User: The target is antibiotic biosynthesis monooxygenase from Actinomycetes: MPYVHVAHTPGQSLADYRAVAAEAVGDDPPQGLLVSIAGDADGALHTVDVWDSQASADRFAAERLFPAFQKTGRGPGAEATYVVFETDQVSLDGGAR

The starting design is an 84-residue minibinder: VIKLPYKFKGKKYEIKLPFNDDIDDDDLEELLKDLKKFLKKVSKESFDEEFFKDFIKLFKKFSKKNSKAANALRFLYQLIFFSN

The predicted pose of the binder on its target:
């Protein structure tokens, strides 16, 4: 079941995201990541990540993302929030064109 | 929902753990024991060189045994590692 992770991180920006992504991902895309979207809005970093399963997302967090947060010193603080859900309604073709 | 208290930087907190409905009783006991041990280190401010590794080990165990409870540990990470 596809697993969606939507995050809202006040006080962070795309620059912070890119620094973490360079460390966590680099040239080695994480297994099971289907979609990754990040953007600045209203003084906060917003991300949407879609995984083929929660197991894939959790594995990336434990093995790559959390260590990257530690190494870069950039990561979500206590004010960060997120919404998670499973869904089979994932489309990337923008309405079948 | 299971609630476990802890202290961090002089304030009292509570982690709220929603578990999947089908969790085995032995798995539940093991996860709670390990989490309580970790939270005791947090409350005593026992932040040794293995502390981050202990969190990662705990998160992996939760992720394998109960995905709903693993999500609660993401909030714990945010508080402990990136809060002043």

Where do they meet?

Model: Binder helix 2 lies against the target's helical surface around D58, A62 and F66. Helix 3 also reaches target Q54, Q70, strand residue Y82 and the loop around P76. All structures and binding changes here come from a model's assessment of each interface, not from measurement.

User: The first candidate is A70→K/Q78→Y/F82→I, in helix 3. A70 grazes target D58, Q78 meets target P76 and G77, and F82 rests on target F69 and loop residues 73–75. Will it bind worse?

Model: Yes, far worse in the prediction. No reliable pose emerges, and the three changes cannot be separated.

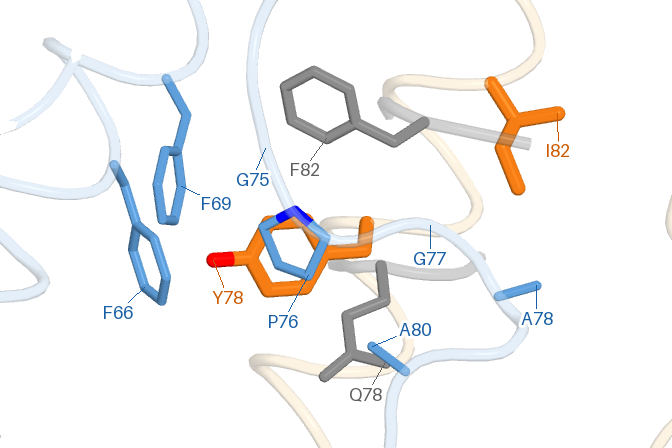
F82→I and Q78→Y are overlaid on the earlier pose near target F69 and P76, with old side chains gray, new ones orange and target residues blue. Each close-up shows one of several predicted models, with close polar atoms joined by dashes; the text goes by what most predictions agree on, which may be fewer bonds.

User: With A70→T alone, beside target D58, does the binder hold on differently?

Model: Yes, it is predicted to hold better, and this becomes the working design. Threonine hydrogen-bonds to target Q54 and D58. Its small polar side chain probably suits this pair, outweighing contacts lost by binder S67 and N71.

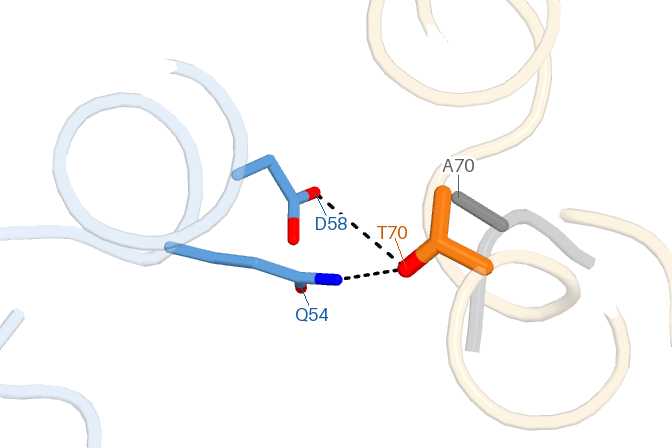
A70→T is shown with target Q54 and D58.

User: Binder R74 forms a salt bridge with target D58. Should R74→P go into affinity maturation?

Model: No, it seems to undermine predicted binding severely. The model cannot place the binder confidently, plausibly because proline disrupts helix 3 as well as removing the charge.

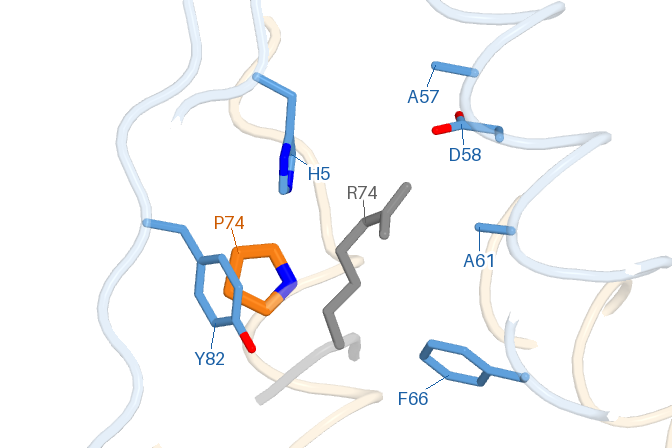
R74→P is shown with target H5, D58 and Y82.

User: Binder F59 sits against target D58, A61, A62 and F66, Q78 against target P76 and Y82, and F82 against target F69 and the loop. How does F59→R/Q78→V/F82→Y rank against the working design?

Model: Far below it in predicted binding, with no dependable pose. Putting a charge on a largely nonpolar patch is one possible cause.

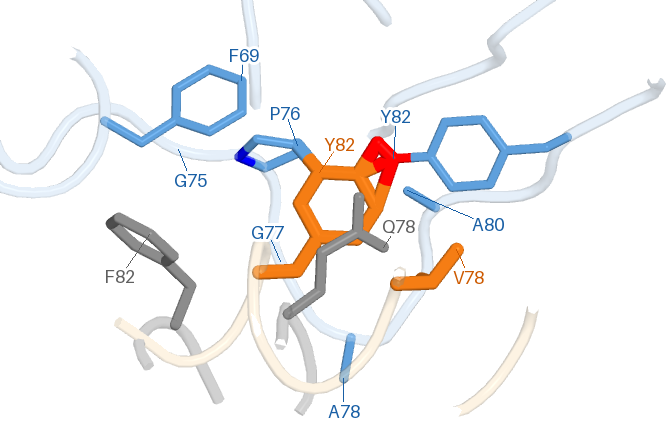
F82→Y and Q78→V are shown with target F69, P76 and Y82.

User: Binder Q78 touches target P76 and hydrogen-bonds to target Y82. Is Q78→N going to bind worse?

Model: No, the prediction is better, so it is carried forward. The shorter amide keeps both contacts. Binder K60 gains a salt bridge to target E63 while R74 loses its own to target D58, so the contacts don't clearly explain the gain.

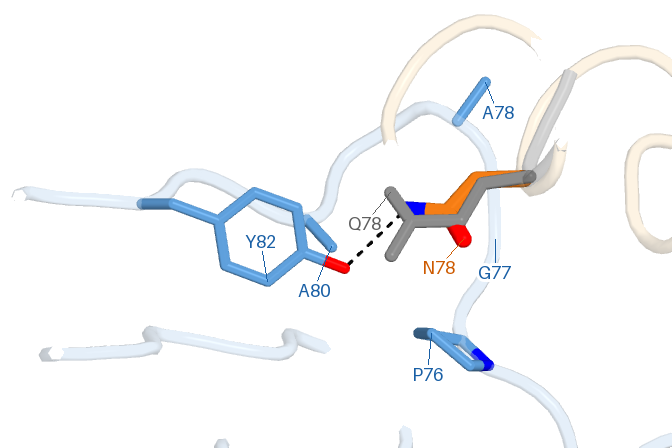
Q78→N is shown with target P76 and Y82.

User: Binder Y77 lies on target F66 and F69, hydrogen-bonding to target Q70 and the F66 backbone. Does Y77→F alter the hold?

Model: Yes, it is expected to lose hold. The ring still packs, but both hydrogen bonds disappear, suggesting that the hydroxyl matters.

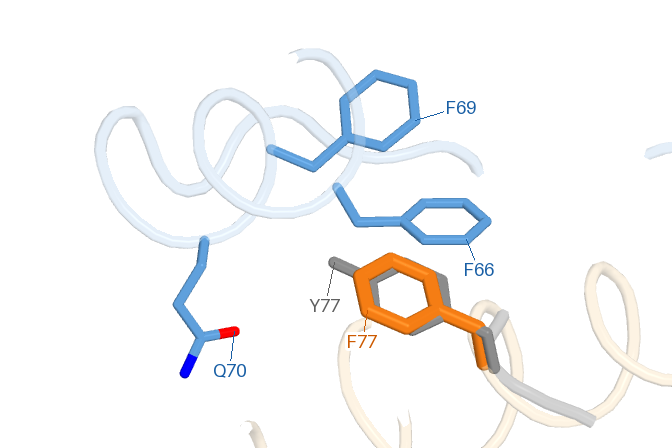
Y77→F is shown with target F66, F69 and Q70.

User: Binder T70 bonds to target Q54, R74 now only brushes residues such as target H5 and F66, and loop residue S83 grazes target A78. Should T70→A/R74→F/S83→L go into maturation?

Model: No, modelled binding falls sharply. F74 meets target F66 and Y82, but A70 and L83 find no steady partner. Undoing the helpful threonine probably contributes.

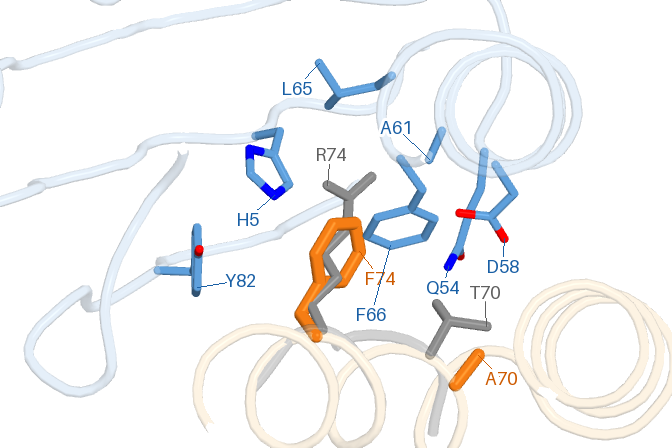
R74→F and T70→A are shown with target Q54, D58, F66 and Y82.

User: Binder S67 bonds to target Q54 through its backbone, A72 has no stable contact, and Y77 bonds to target F66 and Q70. Where does S67→G/A72→S/Y77→F rank?

Model: Below the working design, by prediction. G67 keeps the backbone bond and S72 stays uninvolved, so the missing hydroxyl is again the likely cause.

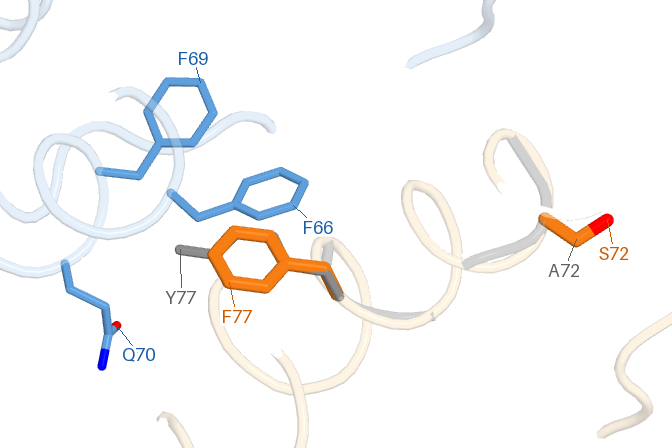
Y77→F and A72→S are shown with target F66, F69 and Q70.

User: Binder I56 covers target A62 and F66, K60 meets target A62 and E63, and T70 meets target Q54 and D58. Will I56→N/K60→S/T70→A bind worse?

Model: Yes, it is computed to be far worse, and its placement is uncertain. Giving up hydrophobic packing, a salt bridge and a hydrogen bond together may be too costly.

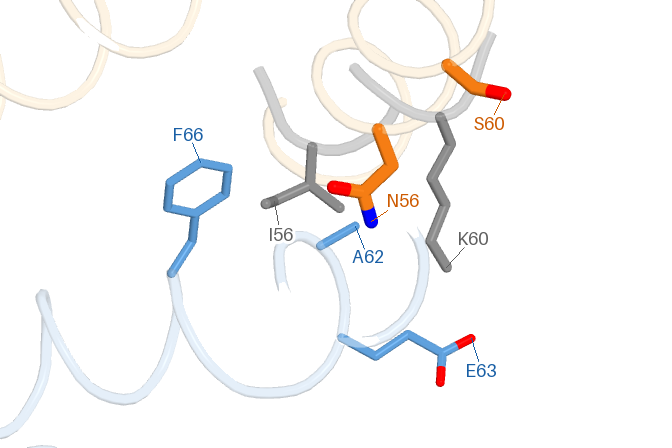
I56→N and K60→S are shown with target A62, E63 and F66.

User: Binder V42, in helix 1, and F75 lack steady target contacts, while N71 skims target Y82 and V84. Does V42→I/N71→Q/F75→I change the hold?

Model: Yes, the predicted hold improves, and all three join the working design. Q71 hydrogen-bonds to target H5 and touches V84, I75 rests on target Y82, and I42 remains off the interface. Binder R74 also bonds to target H5, and T70 regains its bond to target D58. Fuller coverage of the target's strands may explain it, though no single change can be credited.

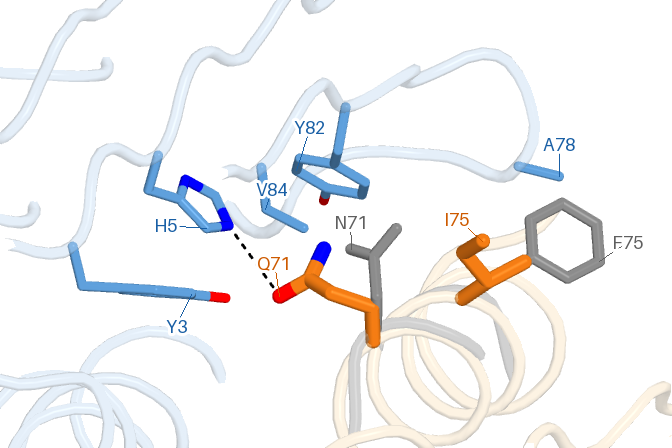
N71→Q and F75→I are shown with target H5, Y82 and V84.

User: Binder F52, in helix 2, contacts target F66, P67 and Q70. Does F52→M belong in the maturation round?

Model: No, it seems to weaken predicted binding. Methionine keeps target F66 and Q70 but misses P67, so a broad ring probably covers this surface better.

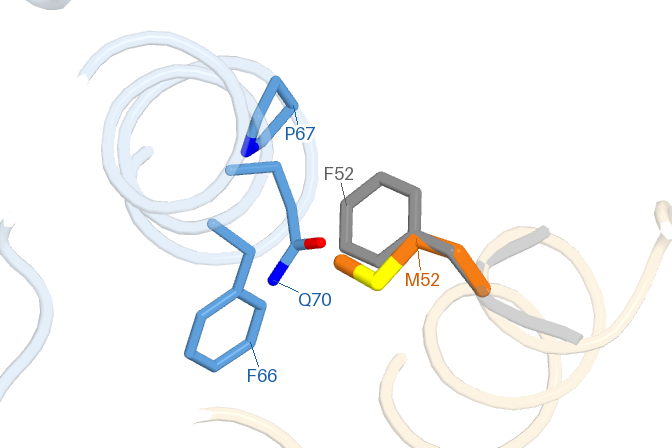
F52→M is shown with target F66, P67 and Q70.

User: Binder S67 bonds to target Q54, R74 to target H5, and Y77 to target F66 and Q70. How should S67→G/R74→Y/Y77→F rank?

Model: Below the working design in computed binding. The G67 backbone bond survives and both rings pack, but the hydrogen bonds from positions 74 and 77 vanish, which likely accounts for the drop.

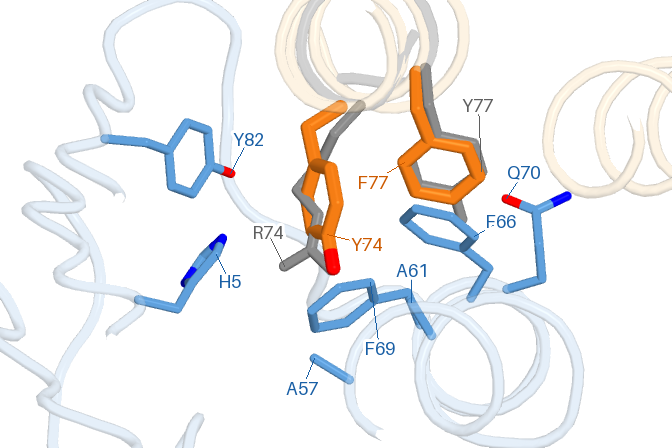
R74→Y and Y77→F are shown with target H5, F66, Q70 and Y82.

User: Binder I56 and Y77 both lean on target F66, and S67 bonds to target Q54. Is I56→M/S67→N/Y77→I going to bind worse?

Model: Yes, far worse by prediction, with no trustworthy pose. Disturbing two partners of target F66 at once could be responsible.

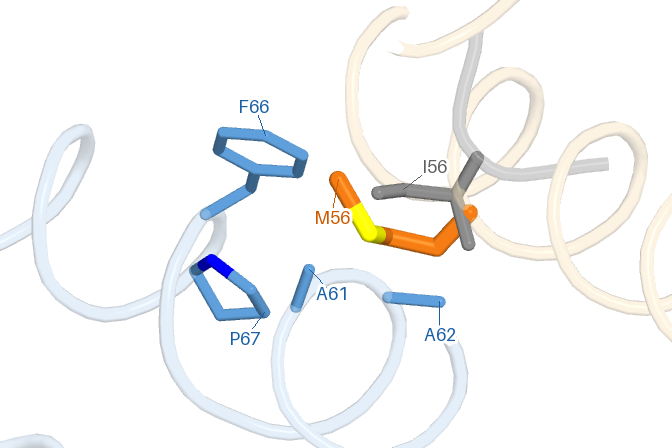
I56→M is shown with target A62, F66 and P67.

User: Binder Y77 still bonds to target F66 and Q70. Does Y77→F alone affect the current working design's hold?

Model: Yes, the modelled hold weakens. Only the hydroxyl's bonds are lost, which strengthens the case that they matter.

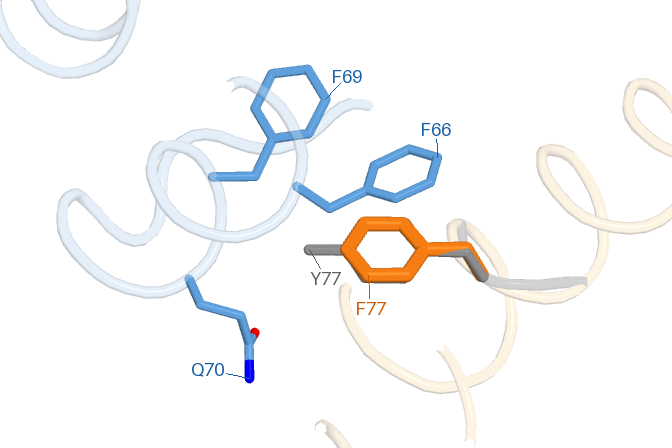
Y77→F is shown with target F66, F69 and Q70.

User: Binder R74 bonds to target H5 and lies along H5, F66 and Y82. Should R74→F go into maturation?

Model: No, it is expected to undermine binding. The ring touches target L65, F66 and Y82, which apparently cannot make up for losing H5.

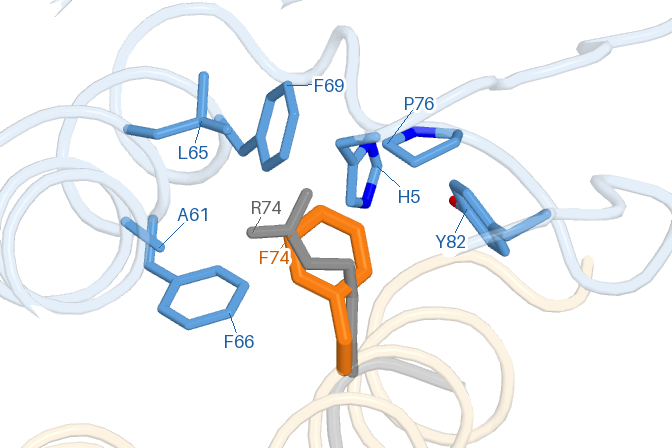
R74→F is shown with target H5, L65, F66 and Y82.

User: Binder K64, in helix 2, has no lasting target contact. Where does K64→E rank?

Model: About level with the working design in predicted binding, so K64 stays. Glutamate finds no partner either, probably explaining why the charge reversal is tolerated.

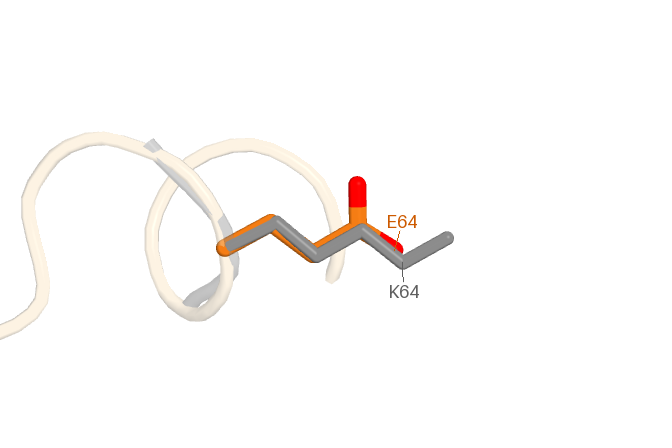
K64→E is shown with no target residue close enough to draw.

User: Will R74→M, replacing the arginine against target H5, F66 and Y82, bind worse?

Model: Yes, the prediction is worse. Methionine keeps target F66 and Y82 but loses H5, and binder Y77 loses its bond to the F66 backbone. Arginine's polar tip seems to matter beyond its packing.

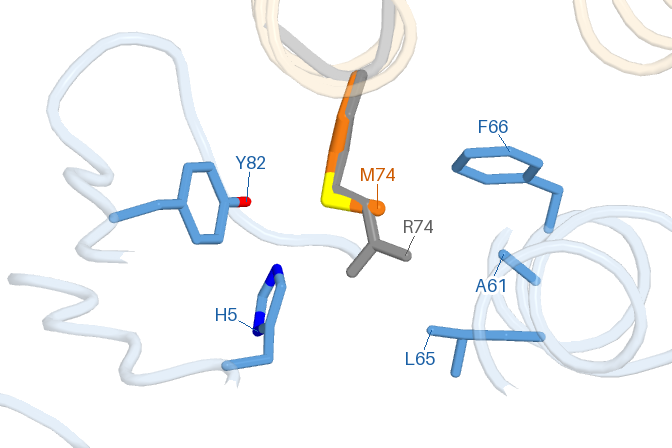
R74→M is shown with target H5, F66 and Y82.

User: Binder F59 sits on target D58, A61, A62 and F66. Does F59→L hold any differently?

Model: Yes, it is predicted to lose much of its hold, leaving no convincing pose. Leucine is also hydrophobic, so the ring's size and shape probably matter over these small target alanines.

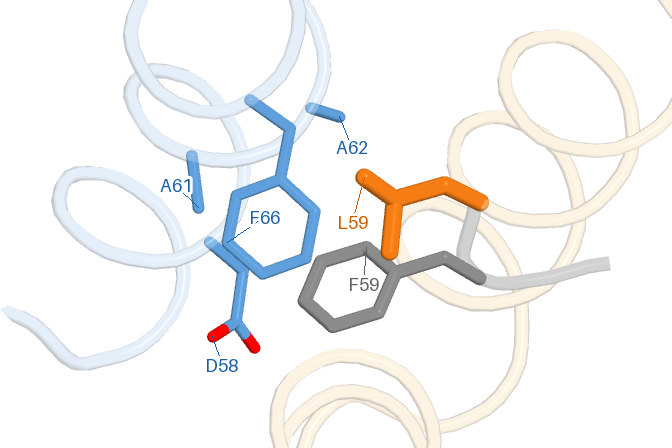
F59→L is shown with target D58, A61, A62 and F66.

User: Which design comes out best overall?

Model: The one carrying V42→I/A70→T/N71→Q/F75→I/Q78→N, with a confidently modelled interface and far better predicted binding than the start: VIKLPYKFKGKKYEIKLPFNDDIDDDDLEELLKDLKKFLKKISKESFDEEFFKDFIKLFKKFSKKNSKATQALRILYNLIFFSN

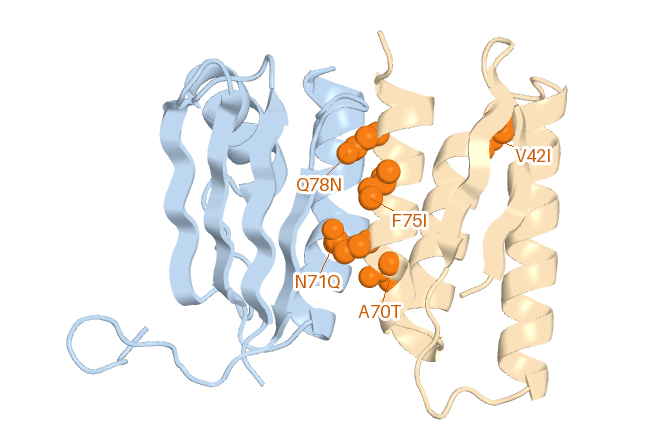
The final complex shows the target in pale blue and the binder in pale orange, with side chains that differ from the start as orange spheres.

User: What does this target want from a binder?

Model: The predictions favor a hydrophobic helix 2 face around target F66, formed by binder F52, F55, I56 and F59, with rings at 52 and especially 59.

On helix 3 they favor packing combined with hydrogen bonds: T70 to target Q54 and D58, R74 to target H5, Y77 to target Q70 and the F66 backbone, and N78 to target Y82. Binder Q71 and I75 extend coverage of the target's strands, though they are supported only together with I42.

They disfavor proline at binder position 74, purely packing contacts in place of R74's or Y77's hydrogen bonds, and aliphatic replacements for F52 or F59.